# Editing a minibinder against a phage head-tail adapter protein

The target is a phage head-tail adapter protein.

Target sequence: MRLLAGLFEGVESETPYGGRAVSWNALGSVWLKPGPRHRREKSEPGGARTSETMAAEARADPRLTEDRVLRFGGADWRIRSAETVGGIAILTLERTT

Starting binder: MSEKAVALGRELLKNADFAGKAIEQLQKIIEEADRTGNPAKALADFQKREPLSKNTVANMVFVLAEGEDQLDDIQKELMQVIVEEFRRLDQ

Predicted structure:
Amino acid sequence: MRLLAGLFEGVESETPYGGRAVSWNALGSVWLKPGPRHRREKSEPGGARTSETMAAEARADPRLTEDRVLRFGGADWRIRSAETVGGIAILTLERTT
Amino acid sequence: MSEKAVALGRELLKNADFAGKAIEQLQKIIEEADRTGNPAKALADFQKREPLSKNTVANMVFVLAEGEDQLDDIQKELMQVIVEEFRRLDQ
């Protein structure tokens, strides 16, 4: 079963004081075939943290590039890698929220 | 009529904040439709909480039409339900 995701990109701008600000632009929608999810607990000096990644497939789409974000299931998923094979985009996603 | 909805929805996608909200709202409706097998009820129940404007519905038609060959049967039925809602609002 495919699910609908929103596709976003970060747009940096410079503040009047020399700093950087990031805003998110919606680029459109993407239909995903979700694959295996992997959830890991990490122990670090501030306590345990959860890391979550997911494999996913989509129709080949030049908008699917590293560091862009897919939003679905109440969370944001950063594209860690995208590879196109035979008209299919093979994605590795990392949850950021 | 469906063509009109698609054309309007495509133009509205240029407004990134609007398009992002419309996609998020559509995600919730799709999830409920898939869960219950009742897309008409999913749309009706959503609108009791958050009425949808004609422009939002047009954007939803465009998103579903763009992915039409990837929709499952419930999602195809949902698309037809949303097209009918656009027609109602476009009167």

Every structure here is a computed model, and every binding outcome a prediction rather than a measurement.

## Step 1: Ala16→Ser

Does the binder bind the target better with Ala16→Ser?

Prediction: Yes, better. In binder helix 2, alanine rests against target Ala26, whereas serine hydrogen-bonds to that residue's backbone. Its hydroxyl probably suits an exposed stretch of strand. This design becomes the template, on which further edits are made.

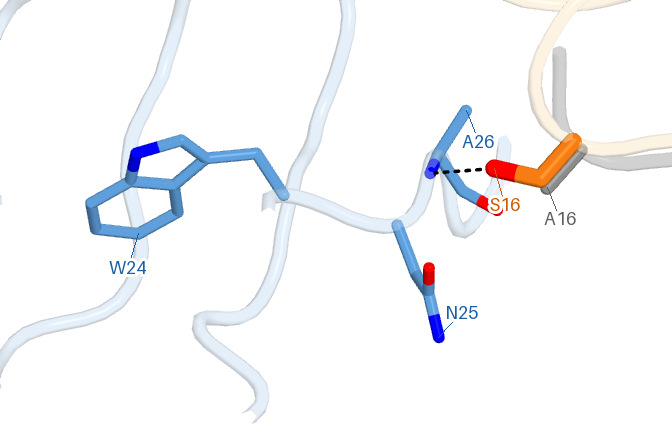
Ala16→Ser near target Trp24, Asn25 and Ala26, with the old side chain gray, the new one orange and target residues blue. In every panel, a dashed line is a polar contact in that particular model; the text follows the consensus of the predictions, so the two can differ.

## Step 2: Gln27→Leu

What happens to affinity when Gln27→Leu is introduced?

Prediction: Affinity falls sharply. The glutamine, in helix 2, touches target Leu4 and hydrogen-bonds to the backbones of Leu4 and Arg71. Leucine still touches Leu4 but cannot form those bonds, which likely explains the loss.

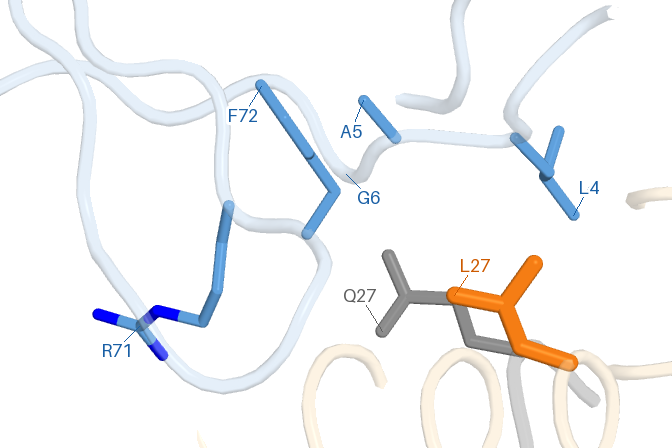
Gln27→Leu beside target Leu4 and Arg71.

## Step 3: Ser16→Phe and Ile23→His

Do Ser16→Phe and Ile23→His together weaken or strengthen the binder's grip?

Prediction: They weaken it greatly. Phenylalanine lies against target Ala26 without serine's hydrogen bond. Histidine, also in helix 2, loses isoleucine's contact with target Ser29 but bonds to the backbones of Ala5 and Gly6. New hydrogen bonds thus guarantee nothing, though neither edit can be blamed alone.

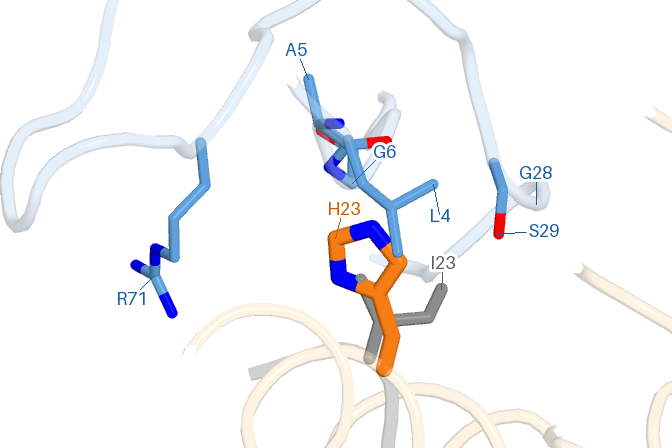
Ile23→His among target Leu4, Ala5, Gly6 and Ser29.

## Step 4: Gln75→Asn

Is binding better with Gln75→Asn?

Prediction: No, about the same. The shorter amide in helix 5 loses glutamine's hydrogen bond to the backbone of target Arg2, suggesting that this bond contributes little. The template keeps glutamine.

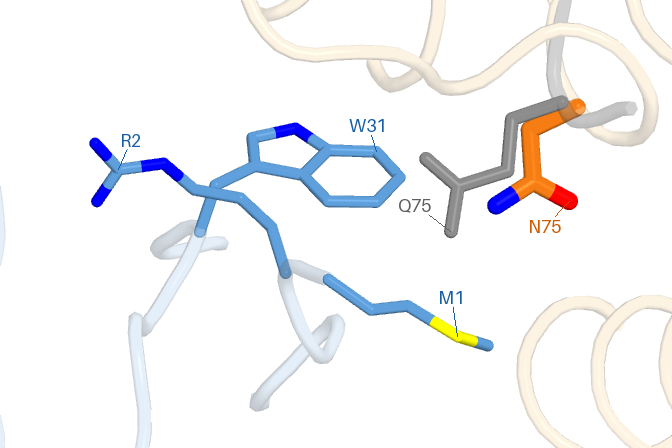
Gln75→Asn with target Met1, Arg2 and Trp31.

## Step 5: Ser16→Leu

How does affinity respond to Ser16→Leu?

Prediction: Affinity falls. Leucine leans on target Ala26 and Leu27 but gives up the backbone hydrogen bond to Ala26. Nonpolar contact seems a poor substitute for that bond.

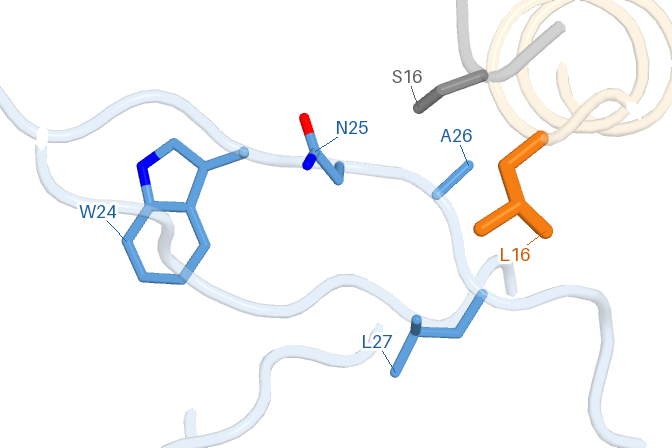
Ser16→Leu beside target Ala26 and Leu27.

## Step 6: Ser16→Arg and Asp69→Asn

Would you expect Ser16→Arg with Asp69→Asn to loosen or tighten the grip?

Prediction: Neither, it is essentially unchanged. Arginine trades serine's hydrogen bond for a salt bridge to target Glu9. In helix 4, asparagine loses aspartate's salt bridge to target Arg59, while binder Glu68 picks one up. These exchanges may cancel, and neither edit is kept.

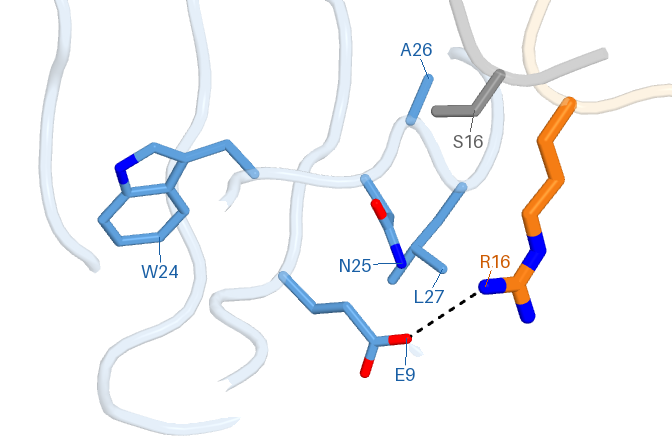
Ser16→Arg with target Glu9 and Ala26.

## Step 7: Ile30→Leu and Asp34→Glu

Does the binder bind better with Ile30→Leu and Asp34→Glu?

Prediction: Yes, better. Both sit in helix 2. Leucine retains isoleucine's contact with target Leu4 but leaves Trp31, and glutamate only grazes target Met1, where aspartate rested. Elsewhere, hydrogen bonds appear from binder Val63's backbone to target Trp31 and from binder Glu66 to target Ser29, so the gain may reflect a resettled interface. Both edits enter the template, their separate contributions unknown.

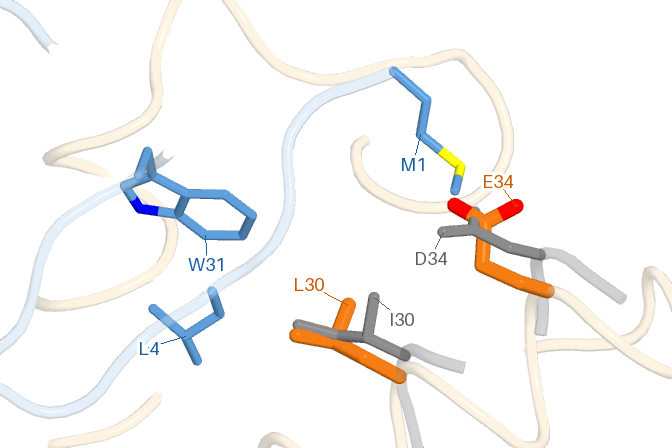
Ile30→Leu and Asp34→Glu with target Met1, Leu4 and Trp31.

## Step 8: Leu26→Lys

What does Leu26→Lys do to affinity?

Prediction: Affinity falls steeply. This helix 2 position touches target Leu4 before and after, but lysine brings a charge against that nonpolar side chain, probably at the cost of shedding water. Binder Ile23 and Glu66 also lose hold of target Ser29.

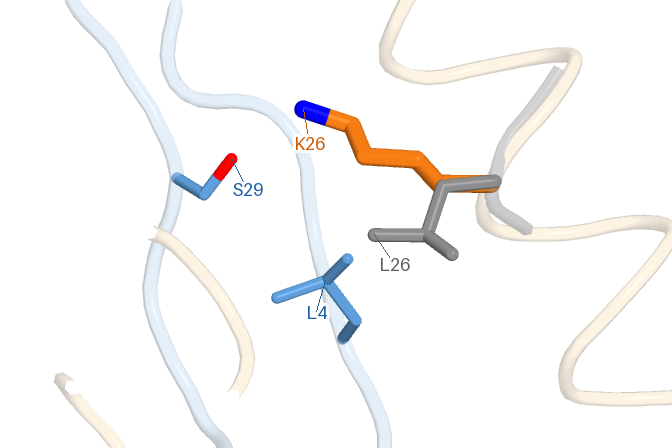
Leu26→Lys beside target Leu4 and Ser29.

## Step 9: Leu30→Phe

Does Leu30→Phe weaken or strengthen the grip?

Prediction: It weakens it greatly. The ring keeps leucine's contact with target Leu4 and adds Trp31, while binder Gln70 parts from target Arg59. The contacts hardly explain so large a drop; the ring may be too bulky here.

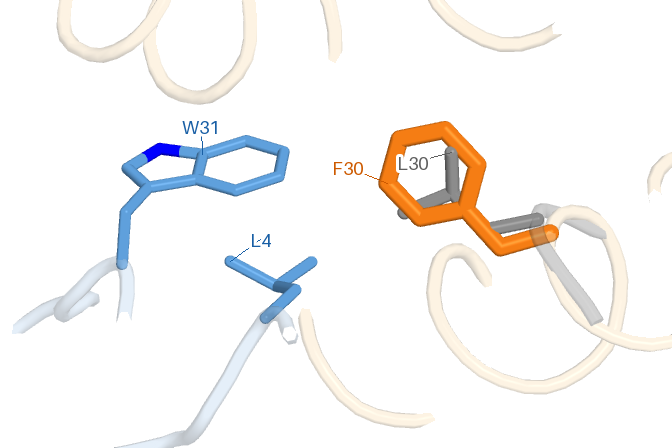
Leu30→Phe with target Leu4 and Trp31.

## Step 10: Ile23→Ser and Glu68→Arg

Does binding improve with Ile23→Ser and Glu68→Arg?

Prediction: No, it worsens. Isoleucine covers target Gly6, Gly28 and Ser29; serine offers only a hydrogen bond to Ser29. Binder Gln27 also loses its bond to target Leu4. Position 68, in helix 4, has no lasting contact either way, so lost packing is a plausible cause, though the charge reversal may contribute.

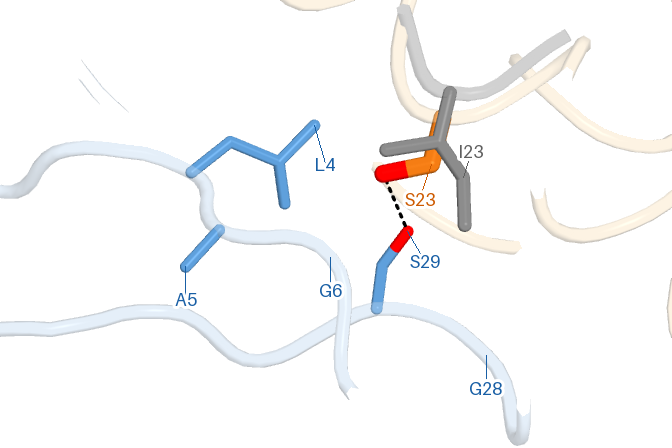
Ile23→Ser near target Gly6, Gly28 and Ser29.

## Step 11: Leu64→Trp

What happens to affinity with Leu64→Trp?

Prediction: It drops a long way. Leucine in helix 4 sits against target Trp31, whereas tryptophan finds no stable partner, and binder Leu30 comes off target Leu4. The large ring probably cannot fit leucine's space.

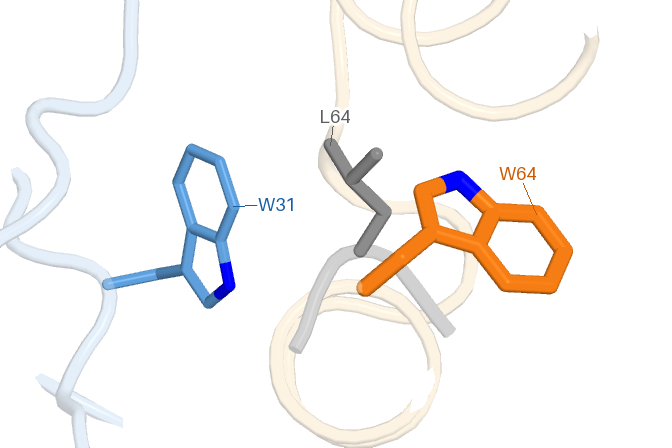
Leu64→Trp beside target Trp31.

## Step 12: Ser16→Trp and Asp69→Glu

Is the grip weaker or stronger with Ser16→Trp and Asp69→Glu?

Prediction: Much weaker. Tryptophan spreads over target Ala26, Leu27 and Gly28, abandoning serine's contact with Asn25 and bond to Ala26. Glutamate preserves the salt bridge to target Arg59. Suspicion falls on tryptophan, given leucine's earlier result there, but this pair cannot prove it.

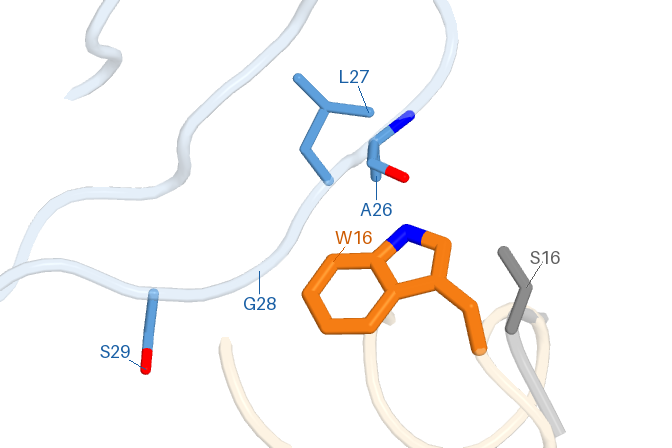
Ser16→Trp near target Ala26, Leu27 and Gly28, with the old binder laid onto the new pose.

## Step 13: Asn59→Phe

Does the binder bind better with Asn59→Phe?

Prediction: Yes, better. Neither side chain at this helix 4 position steadily touches the target, so direct contact offers no explanation. However, binder Leu13, in helix 1, now meets target Leu27 and Gly28, and binder Ser16 settles against target Ala26. Phenylalanine may act by adjusting the binder's own packing. It joins the template.

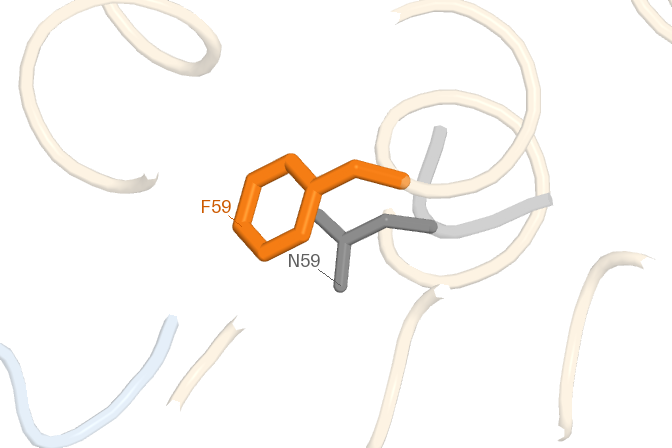
Asn59→Phe, with no target residue close enough to draw.

## Step 14: Leu26→Lys and Gln75→Asn

What becomes of affinity when Leu26→Lys accompanies Gln75→Asn?

Prediction: Affinity falls sharply. The original residues engage target Leu4 and Arg2 respectively, but the edited binder cannot be placed reliably, so its contacts are unknown. The earlier single edits point to lysine as the likelier cause.

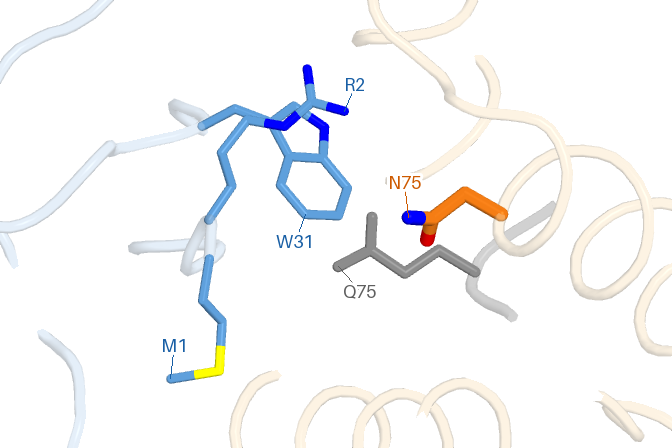
Gln75→Asn near target Met1, Arg2 and Trp31.

## Step 15: Gln27→Asn

Can you tell whether Gln27→Asn weakens or strengthens the grip?

Prediction: It weakens it. Asparagine still touches target Leu4 and bonds to its backbone, but the bond to Arg71 disappears, as does binder Leu64's contact with target Trp31. The amide apparently needs glutamine's extra reach.

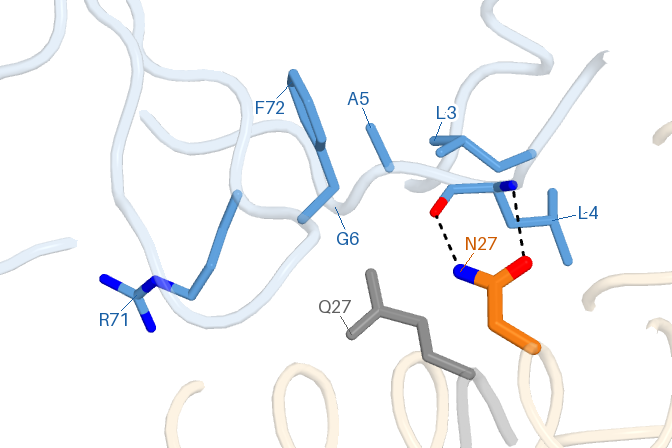
Gln27→Asn beside target Leu4 and Arg71.

## Step 16: Gln27→Met

Is the target bound better with Gln27→Met?

Prediction: No, worse. Methionine nestles against target Leu4 and Phe72 but forfeits glutamine's backbone hydrogen bonds. Binder Glu24 gains a salt bridge to target Arg71, which seemingly does not compensate. Length without the amide appears insufficient, and glutamine stays.

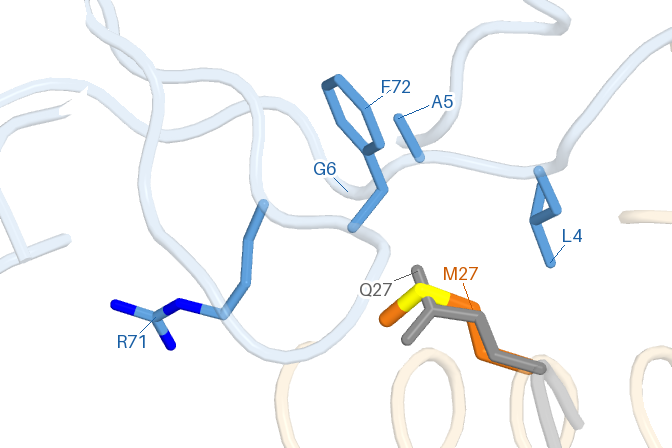
Gln27→Met with target Leu4, Arg71 and Phe72.

## Step 17: Glu34→Ala

How does affinity respond to Glu34→Ala?

Prediction: It holds steady. In the current template, glutamate touches target Met1; alanine does not, so that contact looks dispensable. The edit is not carried forward.

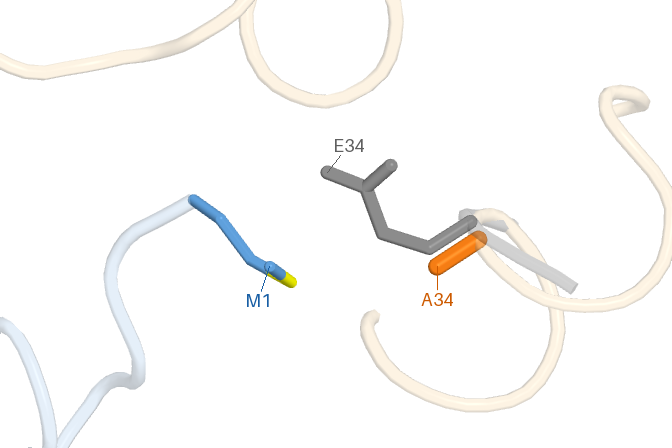
Glu34→Ala near target Met1.

## Step 18: Asp73→Glu

Does Asp73→Glu loosen or tighten the grip?

Prediction: Neither, it is essentially unchanged. This helix 5 position keeps its charge and has no persistent target contact in either form, which fits the outcome. Aspartate stays.

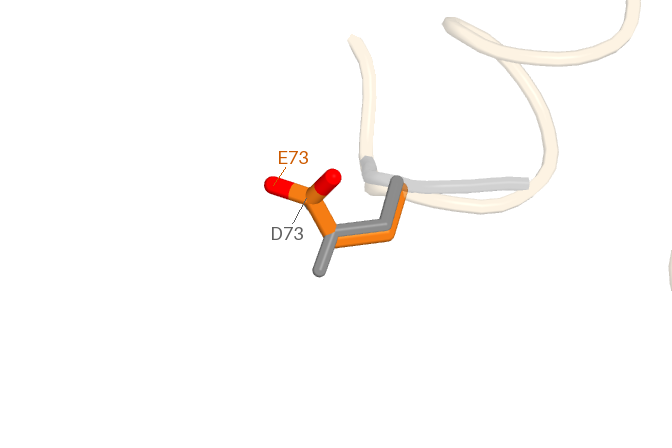
Asp73→Glu, with no target residue near enough to show.

## Step 19: Ala19→Gly

Does the binder bind better with Ala19→Gly?

Prediction: No, far worse. Alanine only brushes target Ala26, and glycine loses even that, while binder Leu13 leaves target Leu27 and Gly28. So light a direct contact suggests a structural cause: flexible glycine may destabilize helix 2.

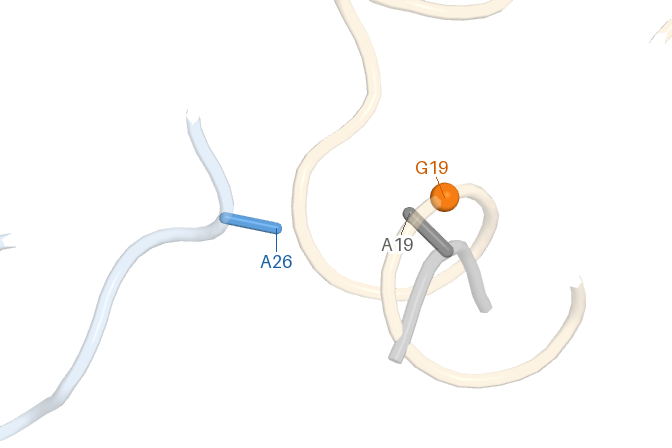
Ala19→Gly beside target Ala26.

## The design with Ala16→Ser, Ile30→Leu, Asp34→Glu and Asn59→Phe

The best design is the template from step 13. It is predicted to bind far better than the starting binder, with a confidently modelled interface.

Final binder: MSEKAVALGRELLKNSDFAGKAIEQLQKILEEAERTGNPAKALADFQKREPLSKNTVAFMVFVLAEGEDQLDDIQKELMQVIVEEFRRLDQ

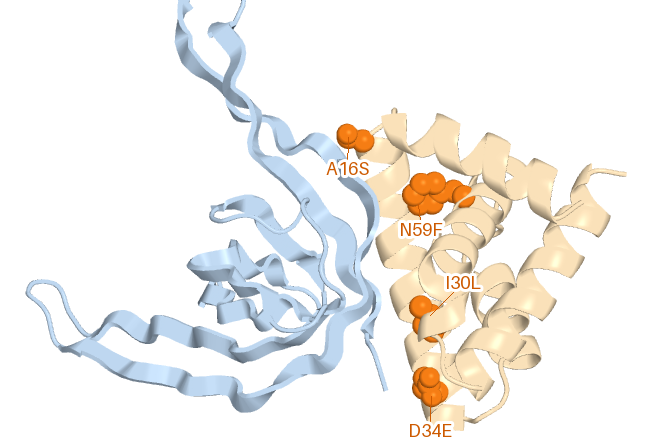
The whole final complex, target pale blue and binder pale orange, with side chains that differ from the start as orange spheres.

## What does this target want from a binder?

The predictions favor medium-sized aliphatic side chains around target Leu4 and Trp31. Binder Ile23, Leu26, Leu30 and Val63 meet the former, and binder Leu30, Leu64 and Leu71 the latter. They also favor polar groups that reach the target's backbone: glutamine at binder position 27 for target Leu4 and Arg71, and serine at binder position 16 for target Ala26. Within the binder, Phe59 and Ala19 appear to support this arrangement with little or no direct contact.

Binder positions 34, 73 and 75 tolerate the single edits tried. Binder Asp69 pairs with target Arg59, though its worth is never isolated.

The predictions argue against lysine at binder position 26, aromatic bulk at 30 or 64, large nonpolar residues at 16, shorter or nonpolar replacements at 27, and glycine at 19. Polar residues at 23 also look unfavorable, although that evidence comes only from paired edits.